Editing an antibody Fv against an ORF6C domain

A tyrosine on one of the target's helices was the landmark of this site, with the antibody's heavy-chain loops gathered around it. The target was an ORF6C domain-containing protein from Bacillales. Every structure and outcome here reflects a computed prediction, and none came from a bench measurement.

Target sequence: MGVEQETLHLGEQRRIQKAIAGKVYELESNPAVHPELFKKLYREIKSRFEVSTYKEVKREDLQEVIRYIEGWAPRKVS

Starting Fv: VH: EVQLQQSGTVLARPGTSVKMSCKASGYTFTSYFIHWVKQRPGQGLEWIGSIWIKNLATNYKQKFKGKAKLTAVTSASTAYMEVNSLTNEDSAVYYCTRLDLTQYLDYWGQGTLVTVSA VL: DIQMTQTTSSLSASLGDRVTIGCRASQDIDGFLNWYQQKPDGAVRLLIYYSDDLHSGVPSRFSGSGSGTHFSLTISNLEQEDIGTYFCHQTSSSSRTFGSGTKLEIK

Here is the predicted structure of the unmutated complex.
């Protein structure tokens, strides 16, 4: 039995990356807006899970991060 | 294995147009963007624009609007760029590259050299 | 547009050296910085994405670091195949700006 890791493996990190991209592309068909949405979502994940980078999310929180991403919407802009 | 194969060297006269190709293989073509990048001799890389193969939506750097035209034929897994009204300033190597789903250019074509001479 | 500055346009180093190449953004880019290698024959490949993530198939002697506006690419144990020009690239804005490049030569 291997040692349980506290942070994400590379495959789990990739799963978060793909979930973020999937959400951004679902929300917006205009490619010019995509960089701002990626920036907002990465920033909000870091704030919500109190990490400096998405890679520091604990393995036990992976499903919660994915659900957060799947339910995410950007704040309204005036 | 992901590959982007670009069309060969073009020798062109000023005032004409050139259309170059970028054939993709080894992945689901319709799931990704293709980006195009210009490099003049001895110069750095300059982004031209992108095409989202899913819906064929395009986005261009302002200076290339009306100068470059990005298209694709999804059944042939091929993206195209046409550059019109050629001048010496258009002499460059042009790269096609794939945008990974998470915002980086992960695979590059070998480049197409375009030389414009009177 | 976000401007990307690579202060060193070229450098020479010896095989086995540790080399650091810098890149500075004109504003905070939230870590959306990539590094590309262009070989002398023109071939371009991705090395590092999102500041410090190593792309698949890239040797571990390549590493990225930095945050905010200051970023670095480090090549440990320099090898002959590392000759080329290194570009940083921001994807924080729709302008998707490249740095001017740093040419690396082996003495």

Numbering runs sequentially along each chain, without an antibody numbering scheme. Residues marked heavy or light belong to the binder, and all others to the target, including that tyrosine, Y25. Each step edited the incumbent, the best design up to that point.

Step 1. Given heavy F33L, W52N and L101I, the variant was expected to fall short of the incumbent in binding. Heavy F33 in CDR-H1 and heavy W52 in CDR-H2 had both covered Y25, P31 and H34. The leucine kept only P31, and the asparagine merely grazed S29. In CDR-H3, heavy I101 reached A21 but lost the backbone hydrogen bond to Y25. Removing both aromatics probably left too much of this patch bare.

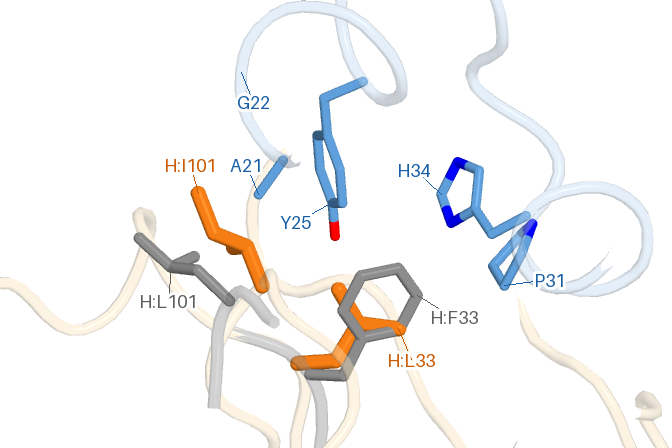
Heavy L101I and F33L near A21, Y25, P31 and H34, with old side chains gray, new ones orange and target residues blue. Only one of the repeated predictions is pictured each time, with dashes for its possible hydrogen bonds; the text counts only contacts that most of the models share.

Step 2. The binder carrying light F32W underperformed the incumbent in predicted binding. This CDR-L1 position lay against F38, K39 and Y42 with either ring, but light Y50 lost Y42 and Y54, and light D30 lost K39. The larger indole may have displaced its neighbors, outweighing a new backbone hydrogen bond between light S92 and K39.

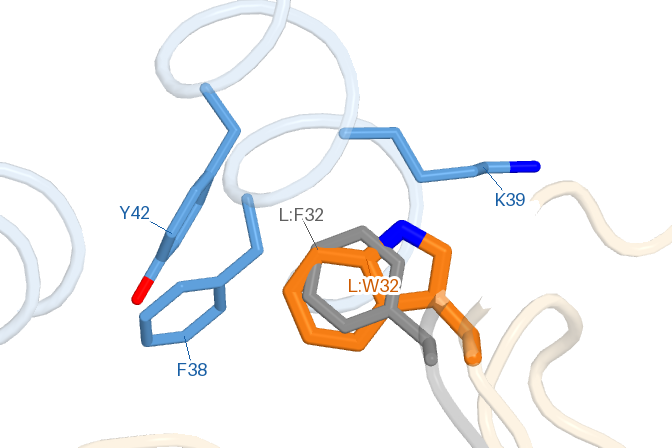
Light F32W beside F38, K39 and Y42.

Step 3. Heavy F33L, heavy L101I and light R96M versus the incumbent: the predicted advantage went to the variant, and all three edits were carried forward. Heavy L33 again kept only P31, while heavy I101 added A21 and this time preserved its backbone hydrogen bond to Y25. Light R96 in CDR-L3 had brushed P35, and the methionine made no lasting contact. Shedding a positive charge may have suited this basic site, though no edit was tested alone.

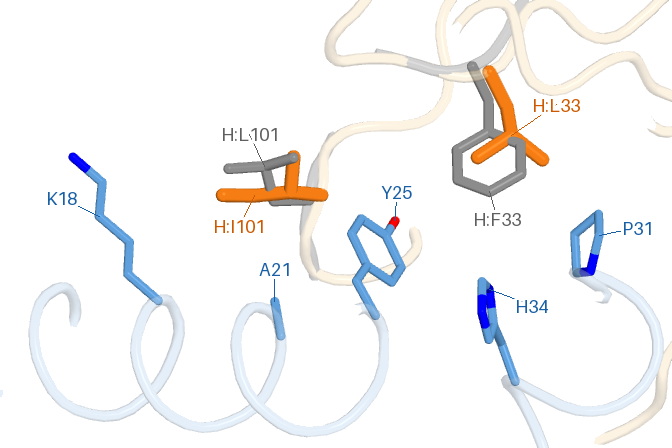
Heavy L101I and F33L with K18, A21, Y25, P31 and H34.

Step 4. Our calculations indicated that heavy T102P with light F32Y disfavored complex formation. The CDR-H3 proline touched Y42 where threonine had touched Q17, and heavy I101 traded its hydrogen bond to Y25 for contacts with R14 and K18. Light Y32 no longer reached F38. Proline may have reshaped the loop, or the added hydroxyl may have fitted poorly.

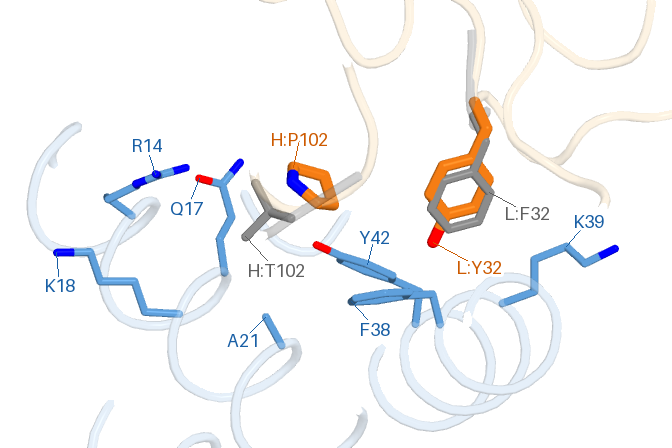
Light F32Y and heavy T102P among R14, Q17, F38, K39 and Y42.

Step 5. Owing to heavy W52N, the complex was predicted to weaken. Tryptophan had spanned Y25, S29, P31 and H34, whereas asparagine only skimmed S29 and P31. Heavy N55 lost its hydrogen bond to the S29 backbone, and heavy A57 lost P31. The broad ring apparently seated the whole of CDR-H2, which could also explain step 1.

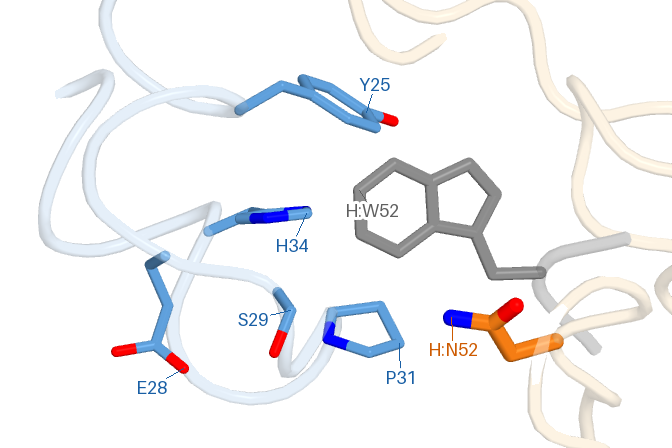
Heavy W52N facing Y25, S29, P31 and H34.

Step 6. Logged light D53I. Predicted affinity worsened. The CDR-L2 aspartate had formed a hydrogen bond with Y54 and a salt bridge with K55. Isoleucine still touched both residues but could make neither bond, suggesting that this spot needed polar pairing more than nonpolar bulk.

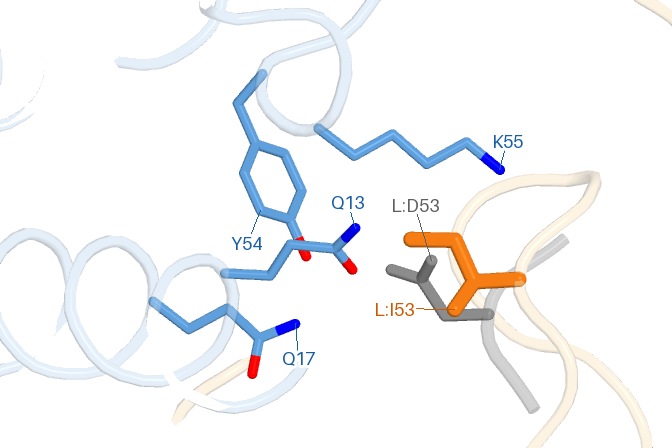
Light D53I next to Y54 and K55.

Step 7. Given heavy L56G and light G31N, the variant was expected to surpass the incumbent, and it took over that role. Heavy position 56 in CDR-H2 had no stable contact either way, and light N31 in CDR-L1 only brushed Y54. Elsewhere, heavy L33 gained Y25 and light Y50 gained Q17, while heavy I101 lost its hydrogen bond to Y25. The edited residues' own contacts did not explain the gain.

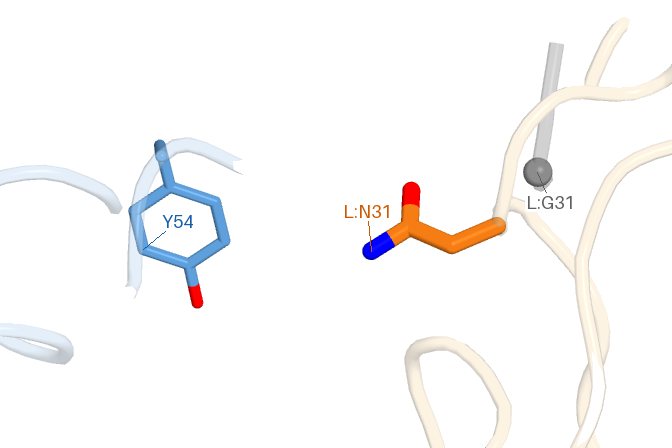
Light G31N near Y54.

Step 8. With light S92T, the binder did less well than the incumbent in modelled binding. The CDR-L3 serine had hydrogen-bonded to K39, but threonine only grazed K39 and P35. Light F32 also lost F38, and heavy L33 lost Y25. The extra methyl may have misaligned the hydroxyl, and a new salt bridge from light D30 to K46 did not make up the difference.

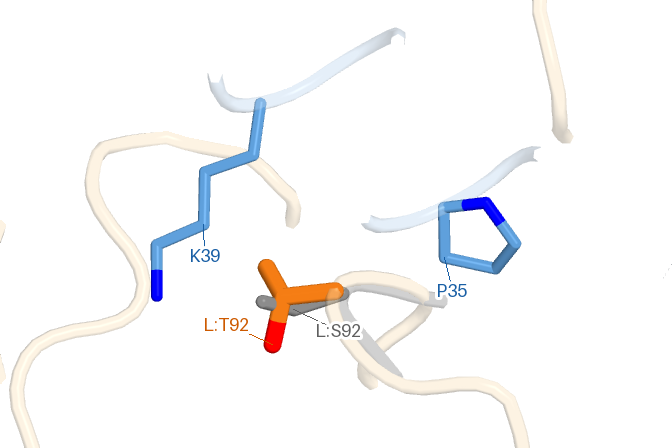
Light S92T beside P35 and K39.

Step 9. Light D30W and Y50M versus the incumbent: the predicted advantage lay with the incumbent. In CDR-L1, tryptophan rested against K39 and R43 but gave up the aspartate's salt bridge to R43. In CDR-L2, methionine kept the tyrosine's contacts with Q17 and Y42. The lost charge pair was the more visible cost, although the missing ring may also have mattered.

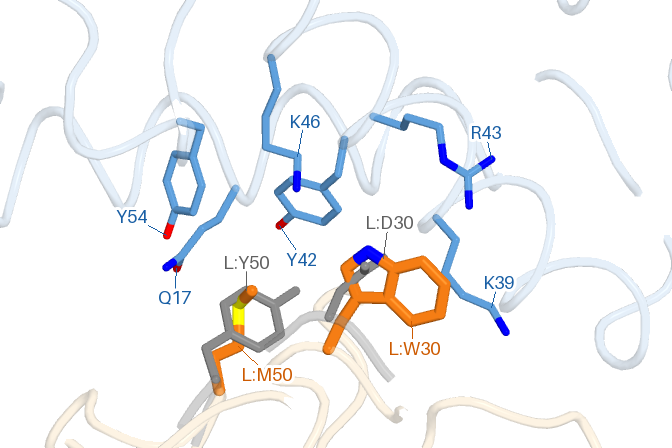
Light Y50M and D30W with Q17, K39, Y42 and R43.

Step 10. Our calculations indicated that heavy Y104W, light Y49W and light S94D together worked against complex formation. In CDR-H3, heavy W104 could not reproduce the tyrosine's hydrogen bond to R14. Light W49, a framework residue, leaned more firmly on Q17, while light Y50 left it. Light D94 kept the serine's contact with A32, placing a charge by a nonpolar side chain. Any of these could have contributed.

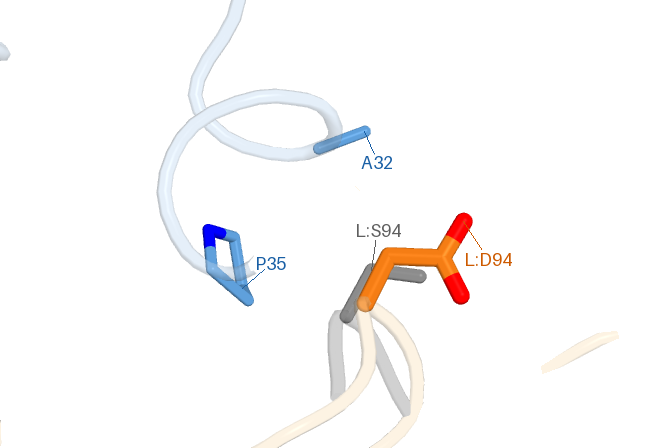
Light S94D near A32 and P35.

Step 11. Owing to heavy L33G with light D30F and F32W, the complex was predicted to weaken greatly. Glycine gave up Y25 and P31. Light F30 touched K39 but had no salt bridge to R43, and light W32, already unfavorable alone, kept F38, K39 and Y42. Losses on both chains probably added up.

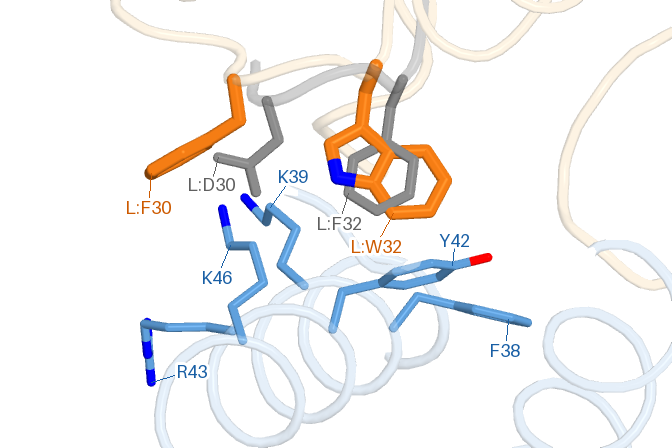
Light F32W and D30F against F38, K39, Y42 and R43.

Step 12. Logged heavy T102I. Predicted affinity improved, making this the new incumbent. Threonine had hydrogen-bonded to R14 and touched Q17, and isoleucine lay against both. Light Y49 gained a hydrogen bond to Q17 and light D53 one to Y54, while light Y50 moved from Q17 to Y54. Covering the aliphatic stems of R14 and Q17, along with these adjustments, seemed worth more than the threonine's bond.

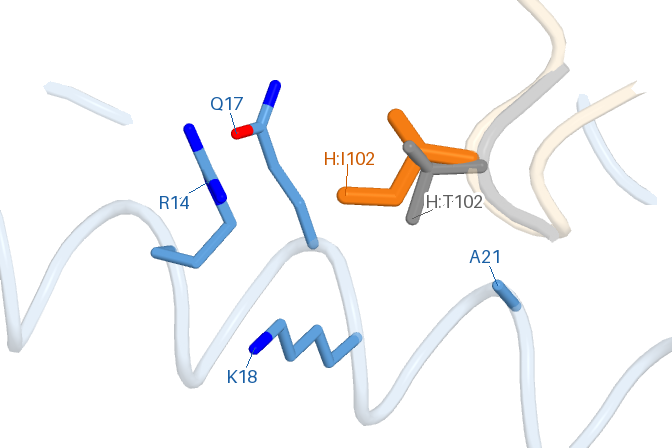
Heavy T102I beside R14, Q17, K18 and A21.

Step 13. Given heavy L33Y, the variant was expected to bind less well than the incumbent. Tyrosine kept Y25 and P31 and added a hydrogen bond to H34. However, heavy W52 lost S29 and H34, and heavy N55 lost its bond to the S29 backbone. The starting phenylalanine had shared H34 with heavy W52, so the added hydroxyl may have been what disturbed CDR-H2.

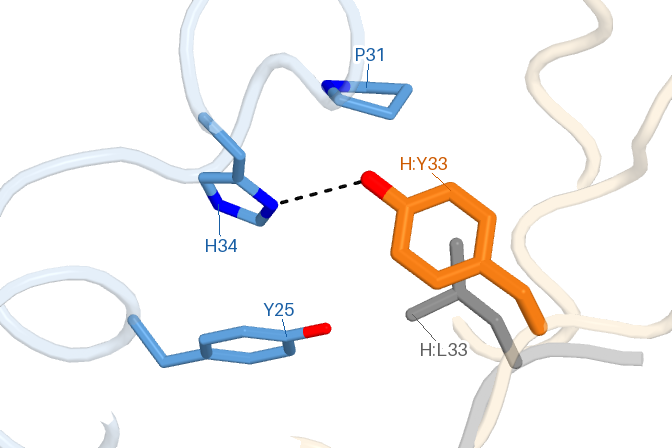
Heavy L33Y facing Y25, P31 and H34.

Step 14. The binder carrying heavy L33Q roughly matched the incumbent in predicted binding, and leucine was retained. Glutamine kept P31 and replaced the nonpolar contact with Y25 by a hydrogen bond. A medium-sized side chain of either kind apparently fitted without disturbing its neighbors.

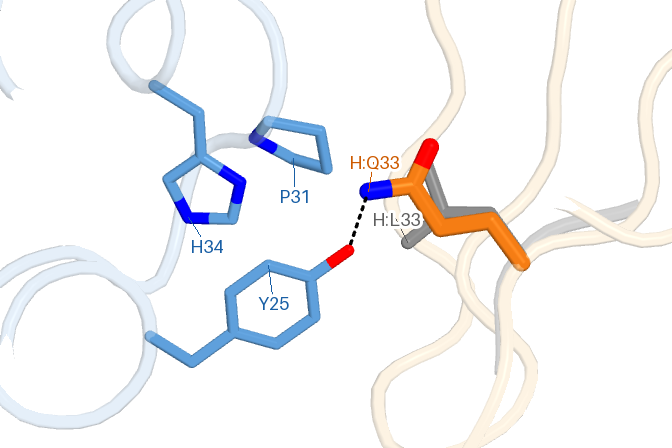
Heavy L33Q facing Y25, P31 and H34.

Step 15. Heavy I101L and light T91S versus the incumbent: the prediction favored the incumbent. Leucine kept Y25 but lost A21, while light position 91 in CDR-L3 only skimmed P35 before and after. Together with step 3, this suggested that isoleucine's branching better suited the surface by A21, though neither step isolated it.

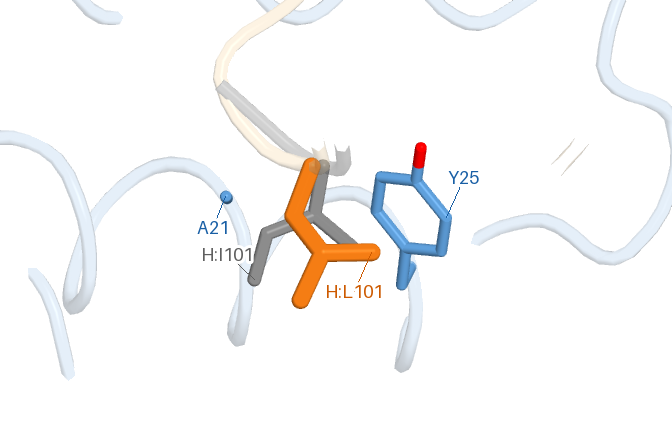
Heavy I101L next to A21 and Y25.

Step 16. Our calculations indicated that light F32I strongly disfavored complex formation. Phenylalanine had bridged F38, K39 and Y42, whereas isoleucine reached only K39. The hydrogen bonds from light S92 to K39 and light Y49 to Q17 also disappeared. A flat ring seemed necessary to span the two target aromatics.

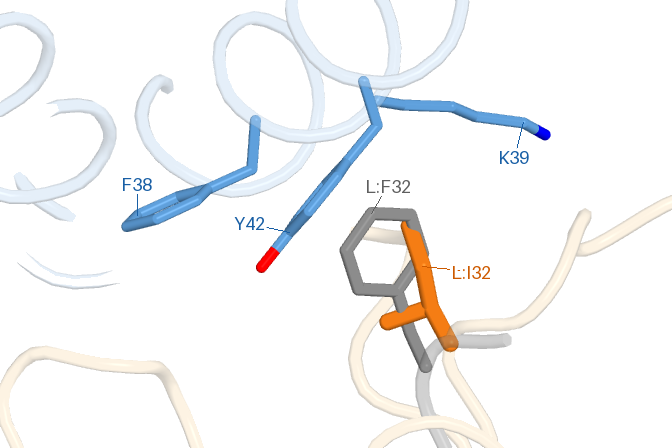
Light F32I beside F38, K39 and Y42.

The best design overall came from step 12. It carried heavy F33L, L56G, L101I and T102I with light G31N and R96M. Its interface was modelled with confidence, and it was predicted to bind far better than the start.

Final Fv: VH: EVQLQQSGTVLARPGTSVKMSCKASGYTFTSYLIHWVKQRPGQGLEWIGSIWIKNGATNYKQKFKGKAKLTAVTSASTAYMEVNSLTNEDSAVYYCTRLDIIQYLDYWGQGTLVTVSA VL: DIQMTQTTSSLSASLGDRVTIGCRASQDIDNFLNWYQQKPDGAVRLLIYYSDDLHSGVPSRFSGSGSGTHFSLTISNLEQEDIGTYFCHQTSSSSMTFGSGTKLEIK

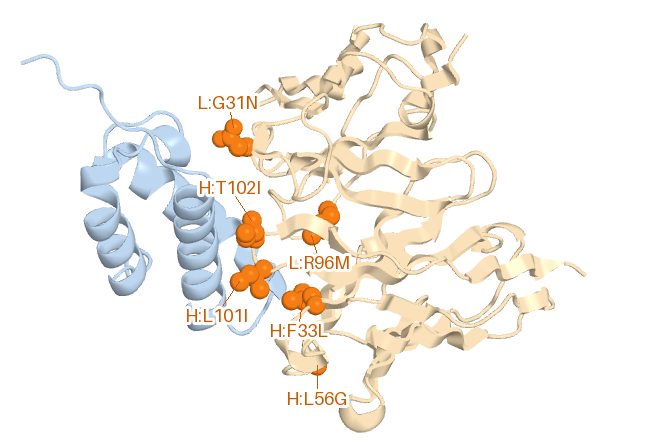
The final complex, with the target pale blue, the binder pale orange and side chains that differ from the start as orange spheres.

For this target, the predictions favored two aromatic anchors: heavy W52 across Y25, S29, P31 and H34, and light F32 across F38, K39 and Y42. Heavy position 33 did best with a medium-sized leucine or glutamine. In CDR-H3, isoleucine was favored at heavy 102 against R14 and Q17, and less certainly at heavy 101 against A21 and Y25. Heavy Q103, never edited, hydrogen-bonded to Y25 and touched F38.

Along the basic edge of the site, the predictions favored aspartate at light 53 for K55, a small serine at light 92 for K39, and probably aspartate at light 30 for R43. They argued against trading those polar pairings for hydrophobic bulk, shrinking heavy W52, replacing light F32 with a larger or nonaromatic side chain, and placing tyrosine at heavy 33, where a new contact came at its neighbors' expense.